# Minibinder edits against an armadillo repeat-containing protein

The target is a eukaryotic armadillo repeat-containing domain-containing protein.

Target sequence: MTSAKVVLQVFENYQKSRVGFVQTVAELATKPQNIEALQSAGVMQLLRPLLLDNVPSIQQSAAIALGRLANYNDDLAEAVVNNEILPQLVYSLRHAYHFS

Starting binder: NKKKEIRRIRREFVYAVLQFKVKIIEARIESEKNGIPKKEFRKIIIEITEKFLKKIRRLYKRLRRRSKRPTKITELLEEIIAEAKIMLKELKKQ

The two are predicted to dock like this:
């Protein structure tokens, strides 16, 4: 395997892991019994940069996951505010309507 | 009890903003997948944004009736309302 092929394989694994991560968190967040574990693992901080991901489905899955966490109770909603996630959403709104 | 209602309003606000992003992205993905004409896509985005703005303005009013001091959340609400209004204005020009 050439050096270029090894680098491409590592990049492909990273991309698969990123997709797998957001999909897994979003699915786990549908179950109330998983929410405390997800919060303890620090997933909000991990999801935040994915709200600006270049891949639309990753952005969507990250927003779905954060919405499920924030909707669980008032404490988690406050954690979303405290993790500076909403300013990223304001930024993304400015970019969203360049299609029109 | 007043504090509990304020925290509930914050939760509804956070959830609404995240759901707005989900709906916008969903519409974008569907538009690309189905080749929706630009004019039709714009109408879909206008509808989603109008519903979002209506909900956010109601939440802002409820929050301001219960808290008069500026906070991080009230500043974010004001900014999001302003951006949504600008977005609607630009979309409706066409």
């Amino acid at each position: 395997m050439t050096s270029a092929k090894v680098v491409l394989q590592v990049f492909e694994n990273y991309q698969k892991s990123r997709v797998g991560f957001v999909q897994t968190v979003a699915e786990l967040a549908t179950k109330p019994q998983n929410i405390e574990a997800l919060q303890s693992a620090g997933v909000m901080q991990l999801l935040r940069p994915l709200l600006l991901d270049n891949v639309p489905s990753i952005q969507q899955s990250a927003a779905i996951a954060l919405g499920r966490l924030a909707n669980y109770n008032d404490d988690l909603a406050e954690a979303v505010v405290n993790n500076e996630i909403l300013p990223q959403l304001v930024y993304s709104l400015r970019h969203a309507y360049h299609f029109s | 009890n007043k504090k509990k209602e304020i925290r509930r309003i914050r939760r509804e606000f956070v959830y609404a903003v995240l759901q707005f992003k989900v709906k916008i992205i969903e519409a974008r993905i569907e538009s690309e997948k189905n080749g929706i004409p630009k004019k039709e896509f714009r109408k879909i985005i206008i509808e989603i944004t109008e519903k979002f703005l209506k909900k956010i303005r109601r939440l802002y009013k409820r929050l301001r009736r219960r808290s008069k001091r500026p906070t991080k959340i009230t500043e974010l609400l004001e900014e999001i309302i302003a951006e949504a209004k600008i977005m609607l204005k630009e979309l409706k020009k066409q």

Every structure here, and every judgment that an edit raises, lowers or preserves binding, comes from computation rather than measurement.

## Mutant 1: F13→V and K21→R

With F13→V and K21→R in helix 1 of the starting binder, the modelled interaction gets much weaker. Valine cannot reach target L86, where F13 rested. Arginine keeps the lysine's hydrogen bonds to target Q59, S92 and the L51 backbone, but loses its packing against L51 and A63. Either loss could matter, and the starting design remains the parent.

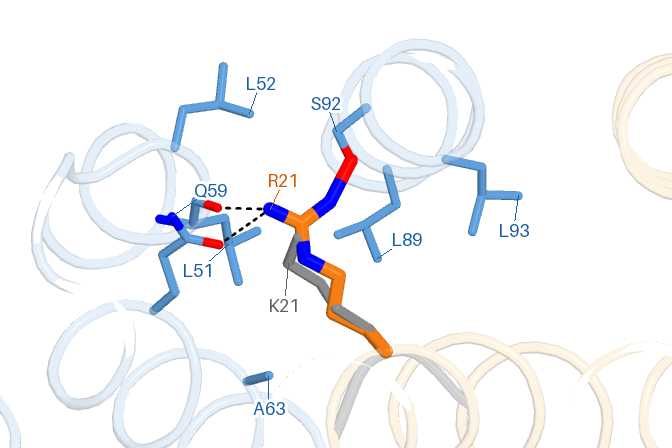
K21→R near target L51, Q59, A63, L89 and S92, with the old side chain gray, the new one orange and target residues blue. These views use one predicted model apiece and draw its polar contacts as dashes; the text follows the consensus of the predictions, so the two can differ.

## Mutant 2: R8→Q and V22→I

R8→Q and V22→I, also in helix 1, rank worse than the parent. Binder R8 only grazed target D74, so glutamine gives up little. I22 still lies against target A63 and I64 and adds a backbone hydrogen bond with Q60. These contacts don't explain the decline, though farther along, binder R11 slips off target N73 and A77.

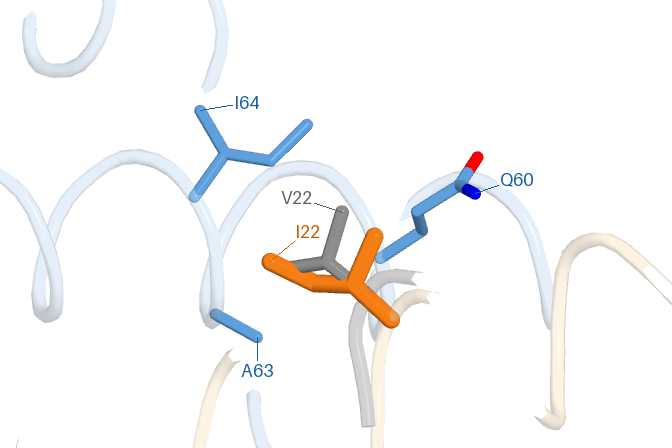
V22→I beside target Q60, A63 and I64.

## Mutant 3: V17→S and K21→V

The pair V17→S and K21→V is predicted to destabilize the complex. Serine withdraws from target L86 and only brushes L89, both of which V17 covered. V21 still meets L89, but its short hydrocarbon side chain cannot make the lysine's hydrogen bonds. The cost probably reflects lost nonpolar packing, lost polar anchoring, or both.

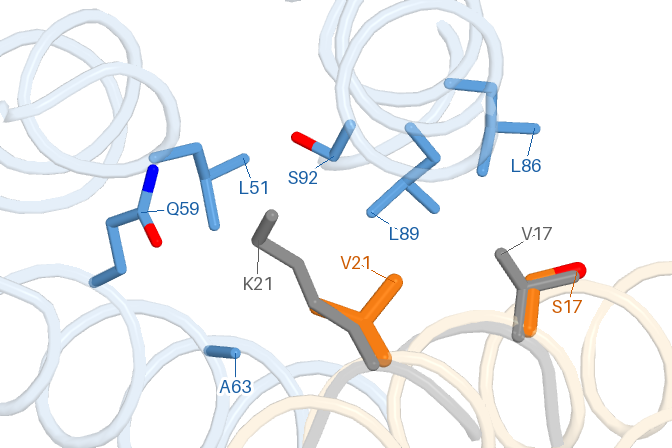
K21→V and V17→S among target L51, Q59, A63, L86, L89 and S92.

## Mutant 4: I25→V and R28→L

I25→V and R28→L, toward the end of helix 1, come out ahead in the prediction. Valine keeps the isoleucine's contacts with target P56, Q59 and Q60, and leucine sits against target F99 as arginine did. An uncharged side chain may suit that nonpolar neighbor better, but the contacts offer no clear explanation. Both edits are carried forward in the new parent.

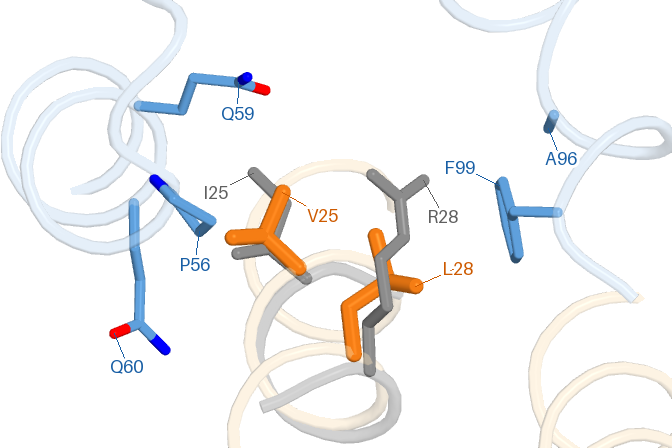
I25→V and R28→L with target P56, Q59, Q60, A96 and F99.

## Mutant 5: R11→Q and M87→N

Combining R11→Q with M87→N in helix 3 weakens the modelled interaction. Glutamine hydrogen-bonds to the backbone of target N71, but has no charge to sustain the salt bridge with D74. Asparagine exchanges the methionine's glancing contacts with target L93 and Y97 for a hydrogen bond to R94. The new bonds may not repay the lost ion pair, and the parent stays.

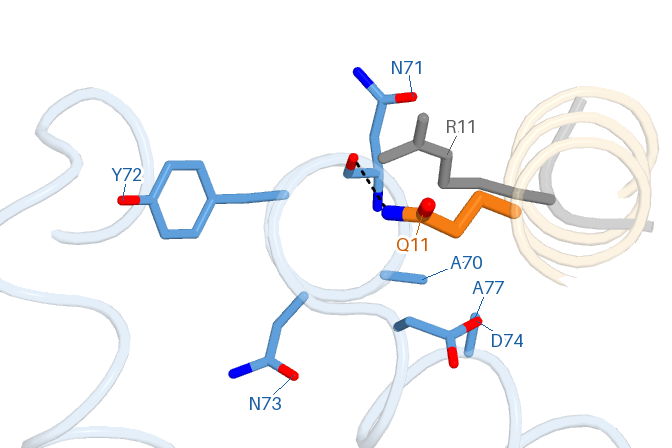
R11→Q against target N71, N73, D74 and A77.

## Mutant 6: E83→N and L91→N

E83→N and L91→N in helix 3 leave the prediction essentially level with the parent. The salt bridge from binder E83 to target R94 becomes a hydrogen bond, and N83 also leans on target V90. Neither residue at binder position 91 holds a steady contact. The charge at 83 seems dispensable, perhaps because binder E79 also pairs with R94. Neither edit is kept.

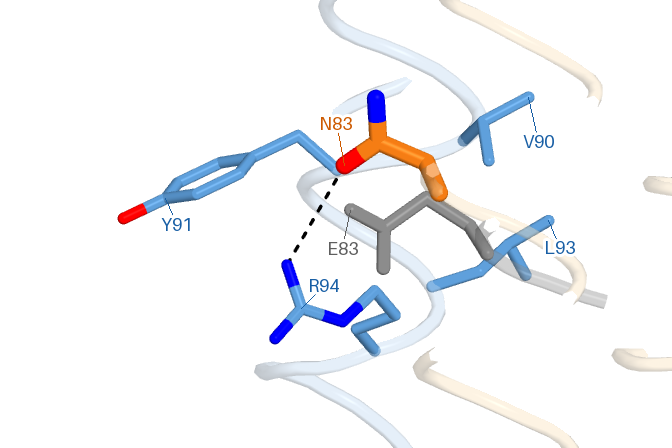
E83→N near target V90, L93 and R94.

## Mutant 7: E26→N and A84→I

For E26→N in helix 1 and A84→I in helix 3, predicted binding is about unchanged. Asparagine turns a marginal contact with target Q60 into a hydrogen bond, while binder position 84 stays clear of the target. A bond at the rim competes with water, which may be why it adds so little. The parent is retained.

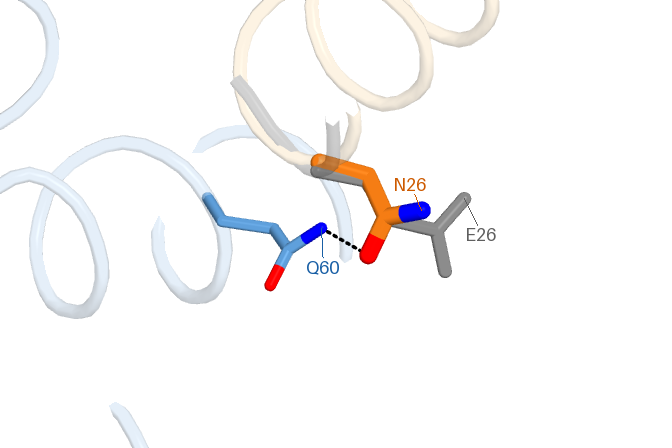
E26→N next to target Q60.

## Mutant 8: V17→D and L18→S

The mutant carrying V17→D and L18→S scores far below the parent. Its placement on the target is too uncertain to read contacts from. In the parent, V17 covers target L86 and L89, while L18 lies across L66, G67 and L89. Burying a carboxylate and a hydroxyl on that nonpolar patch would plausibly be costly.

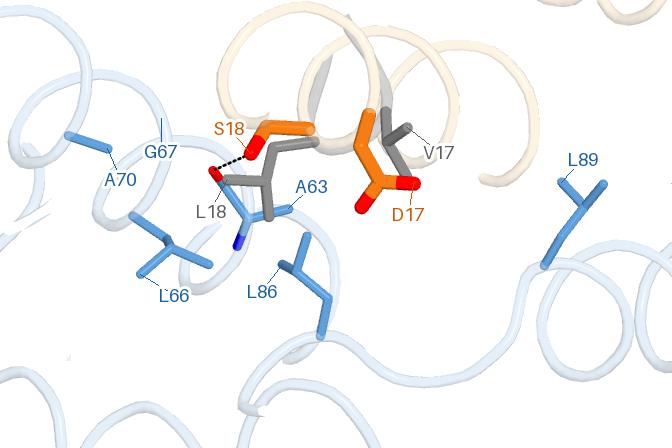
L18→S and V17→D with target L66, G67, L86 and L89.

## Mutant 9: V17→L and M87→F

V17→L with M87→F ranks much worse. Leucine touches the same target L86 and L89 as valine, and phenylalanine settles onto target L93 and Y97, which methionine only skimmed. Nothing in these contacts accounts for so large a drop. Crowding by either bigger side chain is one possibility.

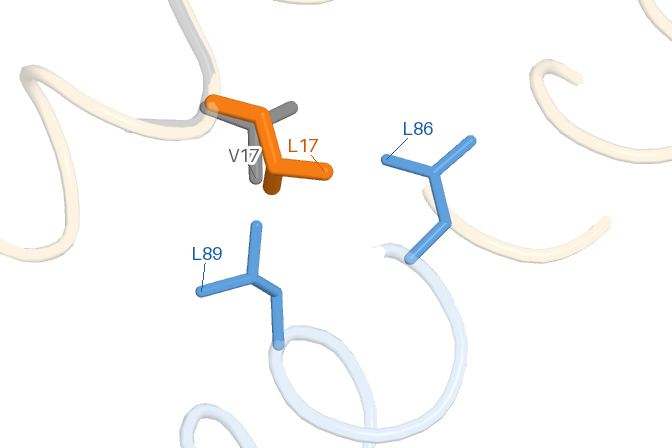
V17→L facing target L86 and L89.

## Mutant 10: R10→F and L18→T

R10→F and L18→T fall behind in the prediction. The ring at binder position 10 lies on target A77, E78 and V81, at the expense of the salt bridge to E78. Threonine keeps target L66 and G67 but falls short of L89. A poorly filled site at 18 is a reasonable suspect, though the edits cannot be separated.

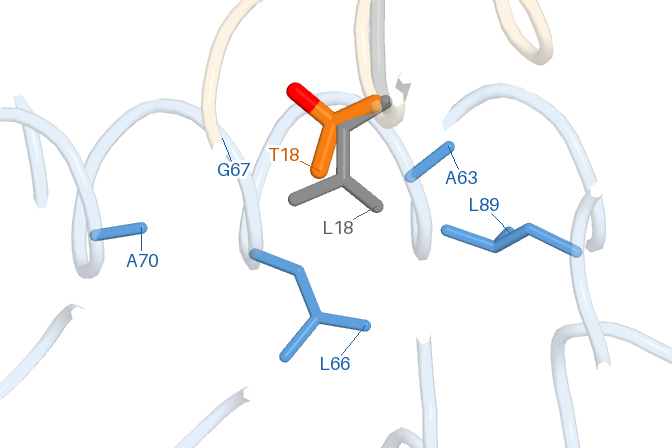
L18→T near target L66, G67 and L89.

## Mutant 11: I6→L and M87→F

Together, I6→L and M87→F are predicted to destabilize the complex. Binder position 6 has no lasting target contact before or after. F87 replaces the methionine's light touch with packing on target R94 and Y97. Both mutants with this ring do worse, which suggests that extra bulk here is unhelpful despite the added contact.

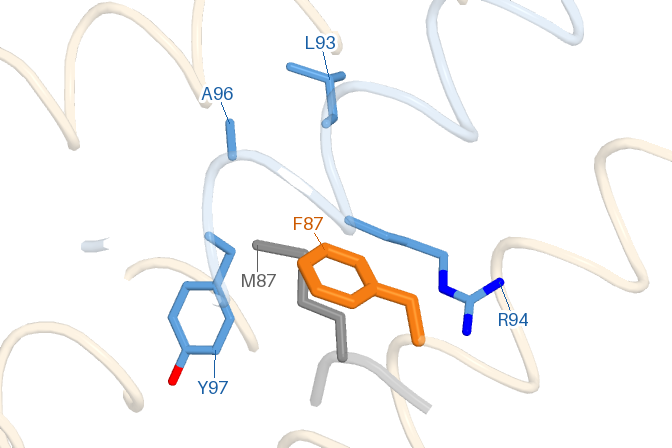
M87→F beside target L93, R94 and Y97.

## Mutant 12: L18→Q and I73→V

After L18→Q and the helix 3 edit I73→V, the modelled interaction is far weaker. Glutamine, like threonine, holds target L66 and G67 but loses L89, and it brings an amide onto a nonpolar surface. The shorter V73 hardly reaches target V81, where isoleucine packed. Thinner hydrophobic contact at either site could be responsible.

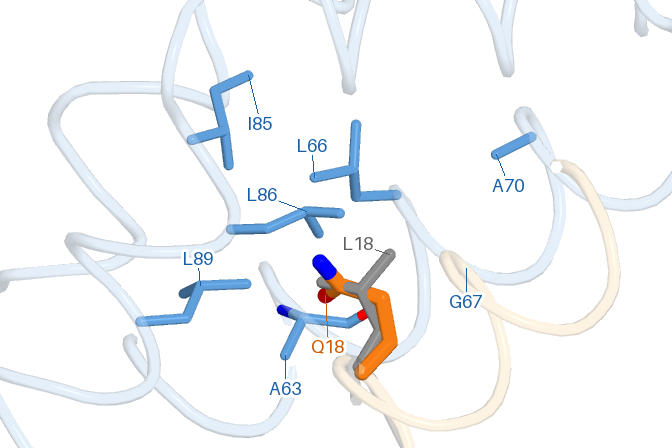
L18→Q among target L66, G67, L86 and L89.

## Mutant 13: F13→L and L18→W

F13→L and L18→W put the design far behind in the prediction, with no reliable binding arrangement. The edits remove the ring that met target L86 and put a bulky indole where leucine fitted against target L66, G67 and L89. Alongside the earlier substitutions, this suggests that position 18 needs the right size as well as hydrophobicity.

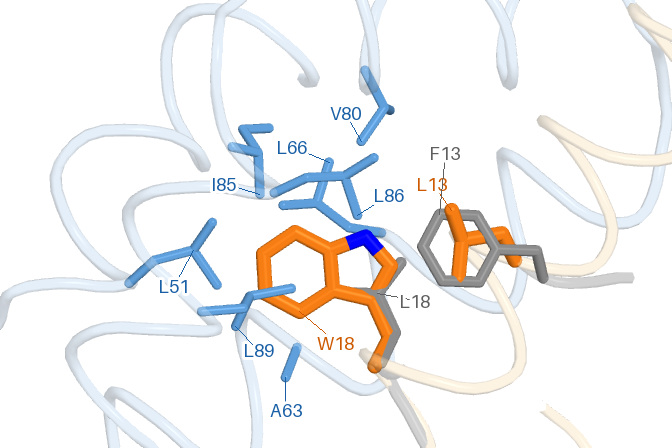
L18→W and F13→L with target L66, L86 and L89.

## Mutant 14: R10→K and F41→I

R10→K and the helix 2 edit F41→I score below the parent. Lysine preserves both the salt bridge to target E78 and the contact with V81. I41 just grazes target Y97, where the parent's F41 has no steady contact. Neither explains the result directly, although binder R7 loses its salt bridge to target D75 and binder V17 leaves target L89.

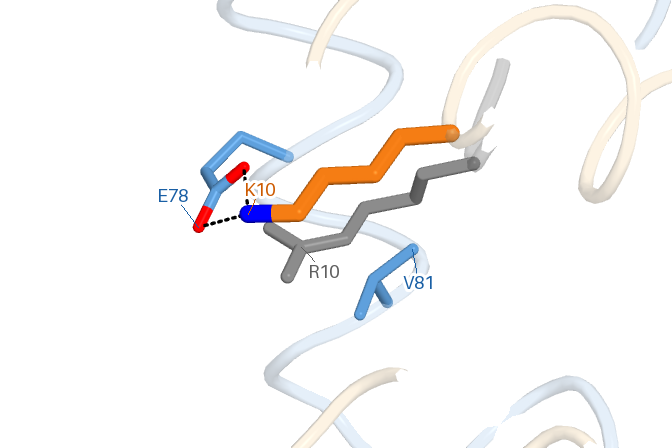
R10→K beside target E78 and V81.

## Mutant 15: R10→K and V14→I

Pairing R10→K with V14→I is predicted to destabilize the complex severely. K10 again keeps target E78 and V81. Binder V14 rested on target V80, and isoleucine spreads onto A77 and V81 too. The drop is larger than in the other K10 mutant, so the extra carbon may wedge the helices apart, though the accompanying edits differ.

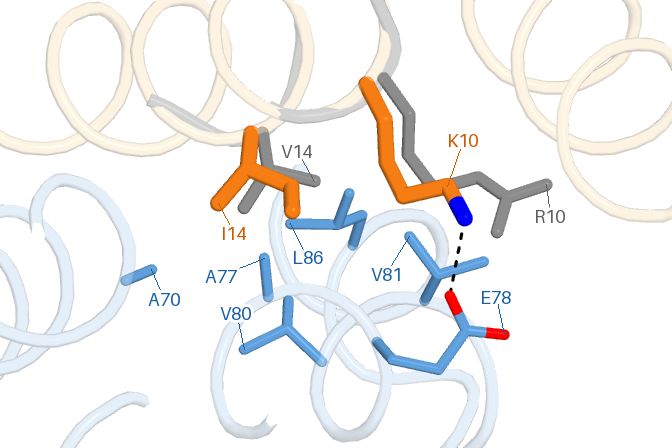
V14→I and R10→K with target A77, E78, V80 and V81.

## Mutant 16: R10→L and F20→H

With R10→L and F20→H in helix 1, the modelled interaction gets stronger. Leucine gives up the salt bridge but packs against target E78 and V81, while histidine loosens the contact F20 made with target L93. A medium aliphatic side chain may fit position 10 well, since the lysine and phenylalanine mutants did worse, but neither edit is tested alone. Both are kept.

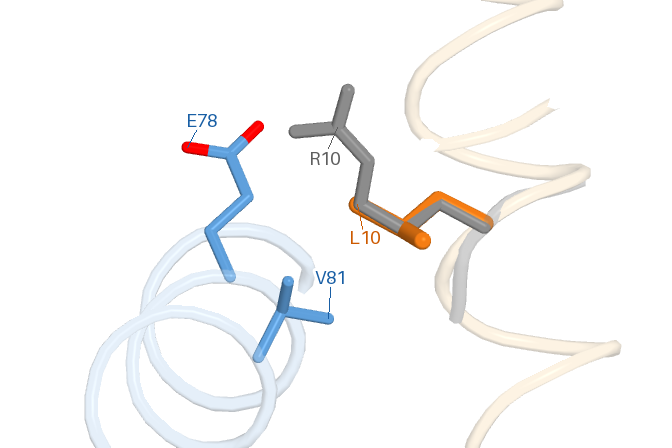
R10→L against target E78 and V81.

## The final design

Mutant 16 is the best design overall. It ranks above the start, has a confidently predicted interface, and carries R10→L, F20→H, I25→V and R28→L. In its model, binder L28 rests on target P56, and binder R7 forms a salt bridge with target E78.

Final binder: NKKKEIRRILREFVYAVLQHKVKIVEALIESEKNGIPKKEFRKIIIEITEKFLKKIRRLYKRLRRRSKRPTKITELLEEIIAEAKIMLKELKKQ

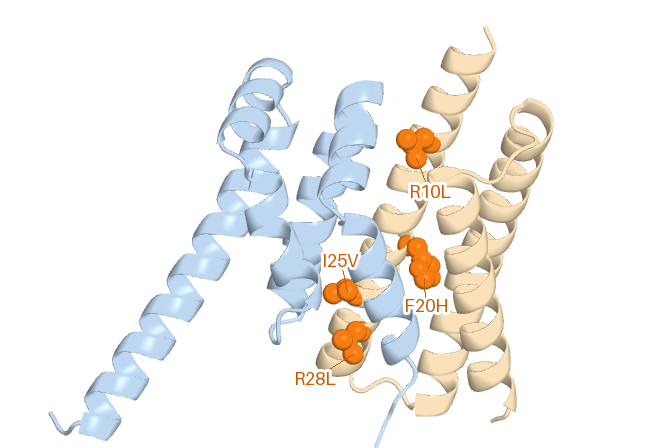
The whole final complex, with the target pale blue, the binder pale orange and side chains that differ from the start as orange spheres.

## What this target wants from a binder

The predictions favor a closely fitted nonpolar face on binder helix 1: F13 on target L86, V14 on V80, V17 on L86 and L89, L18 across L66, G67 and L89, and V22 on A63 and I64. Every mutant that alters this face does worse, although the paired edits leave individual blame uncertain. Leucine at binder positions 10 and 28 and valine at 25 suit its ends.

Around that core, the models favor binder K21 for its hydrogen bonds to target Q59, S92 and the L51 backbone, and binder R7 and R11 for the acidic target D75 and D74. Helix 3 contributes L76 and I80 against target L86 and V90, and E79 opposite R94. Binder positions 26, 83, 84 and 91 appear more forgiving.

The predictions argue against polar residues at binder positions 17 and 18, smaller ones at 13, and extra bulk at 14, 17, 18, 22 or 87. They favor preserving the fit of the core over collecting additional contacts at its edge.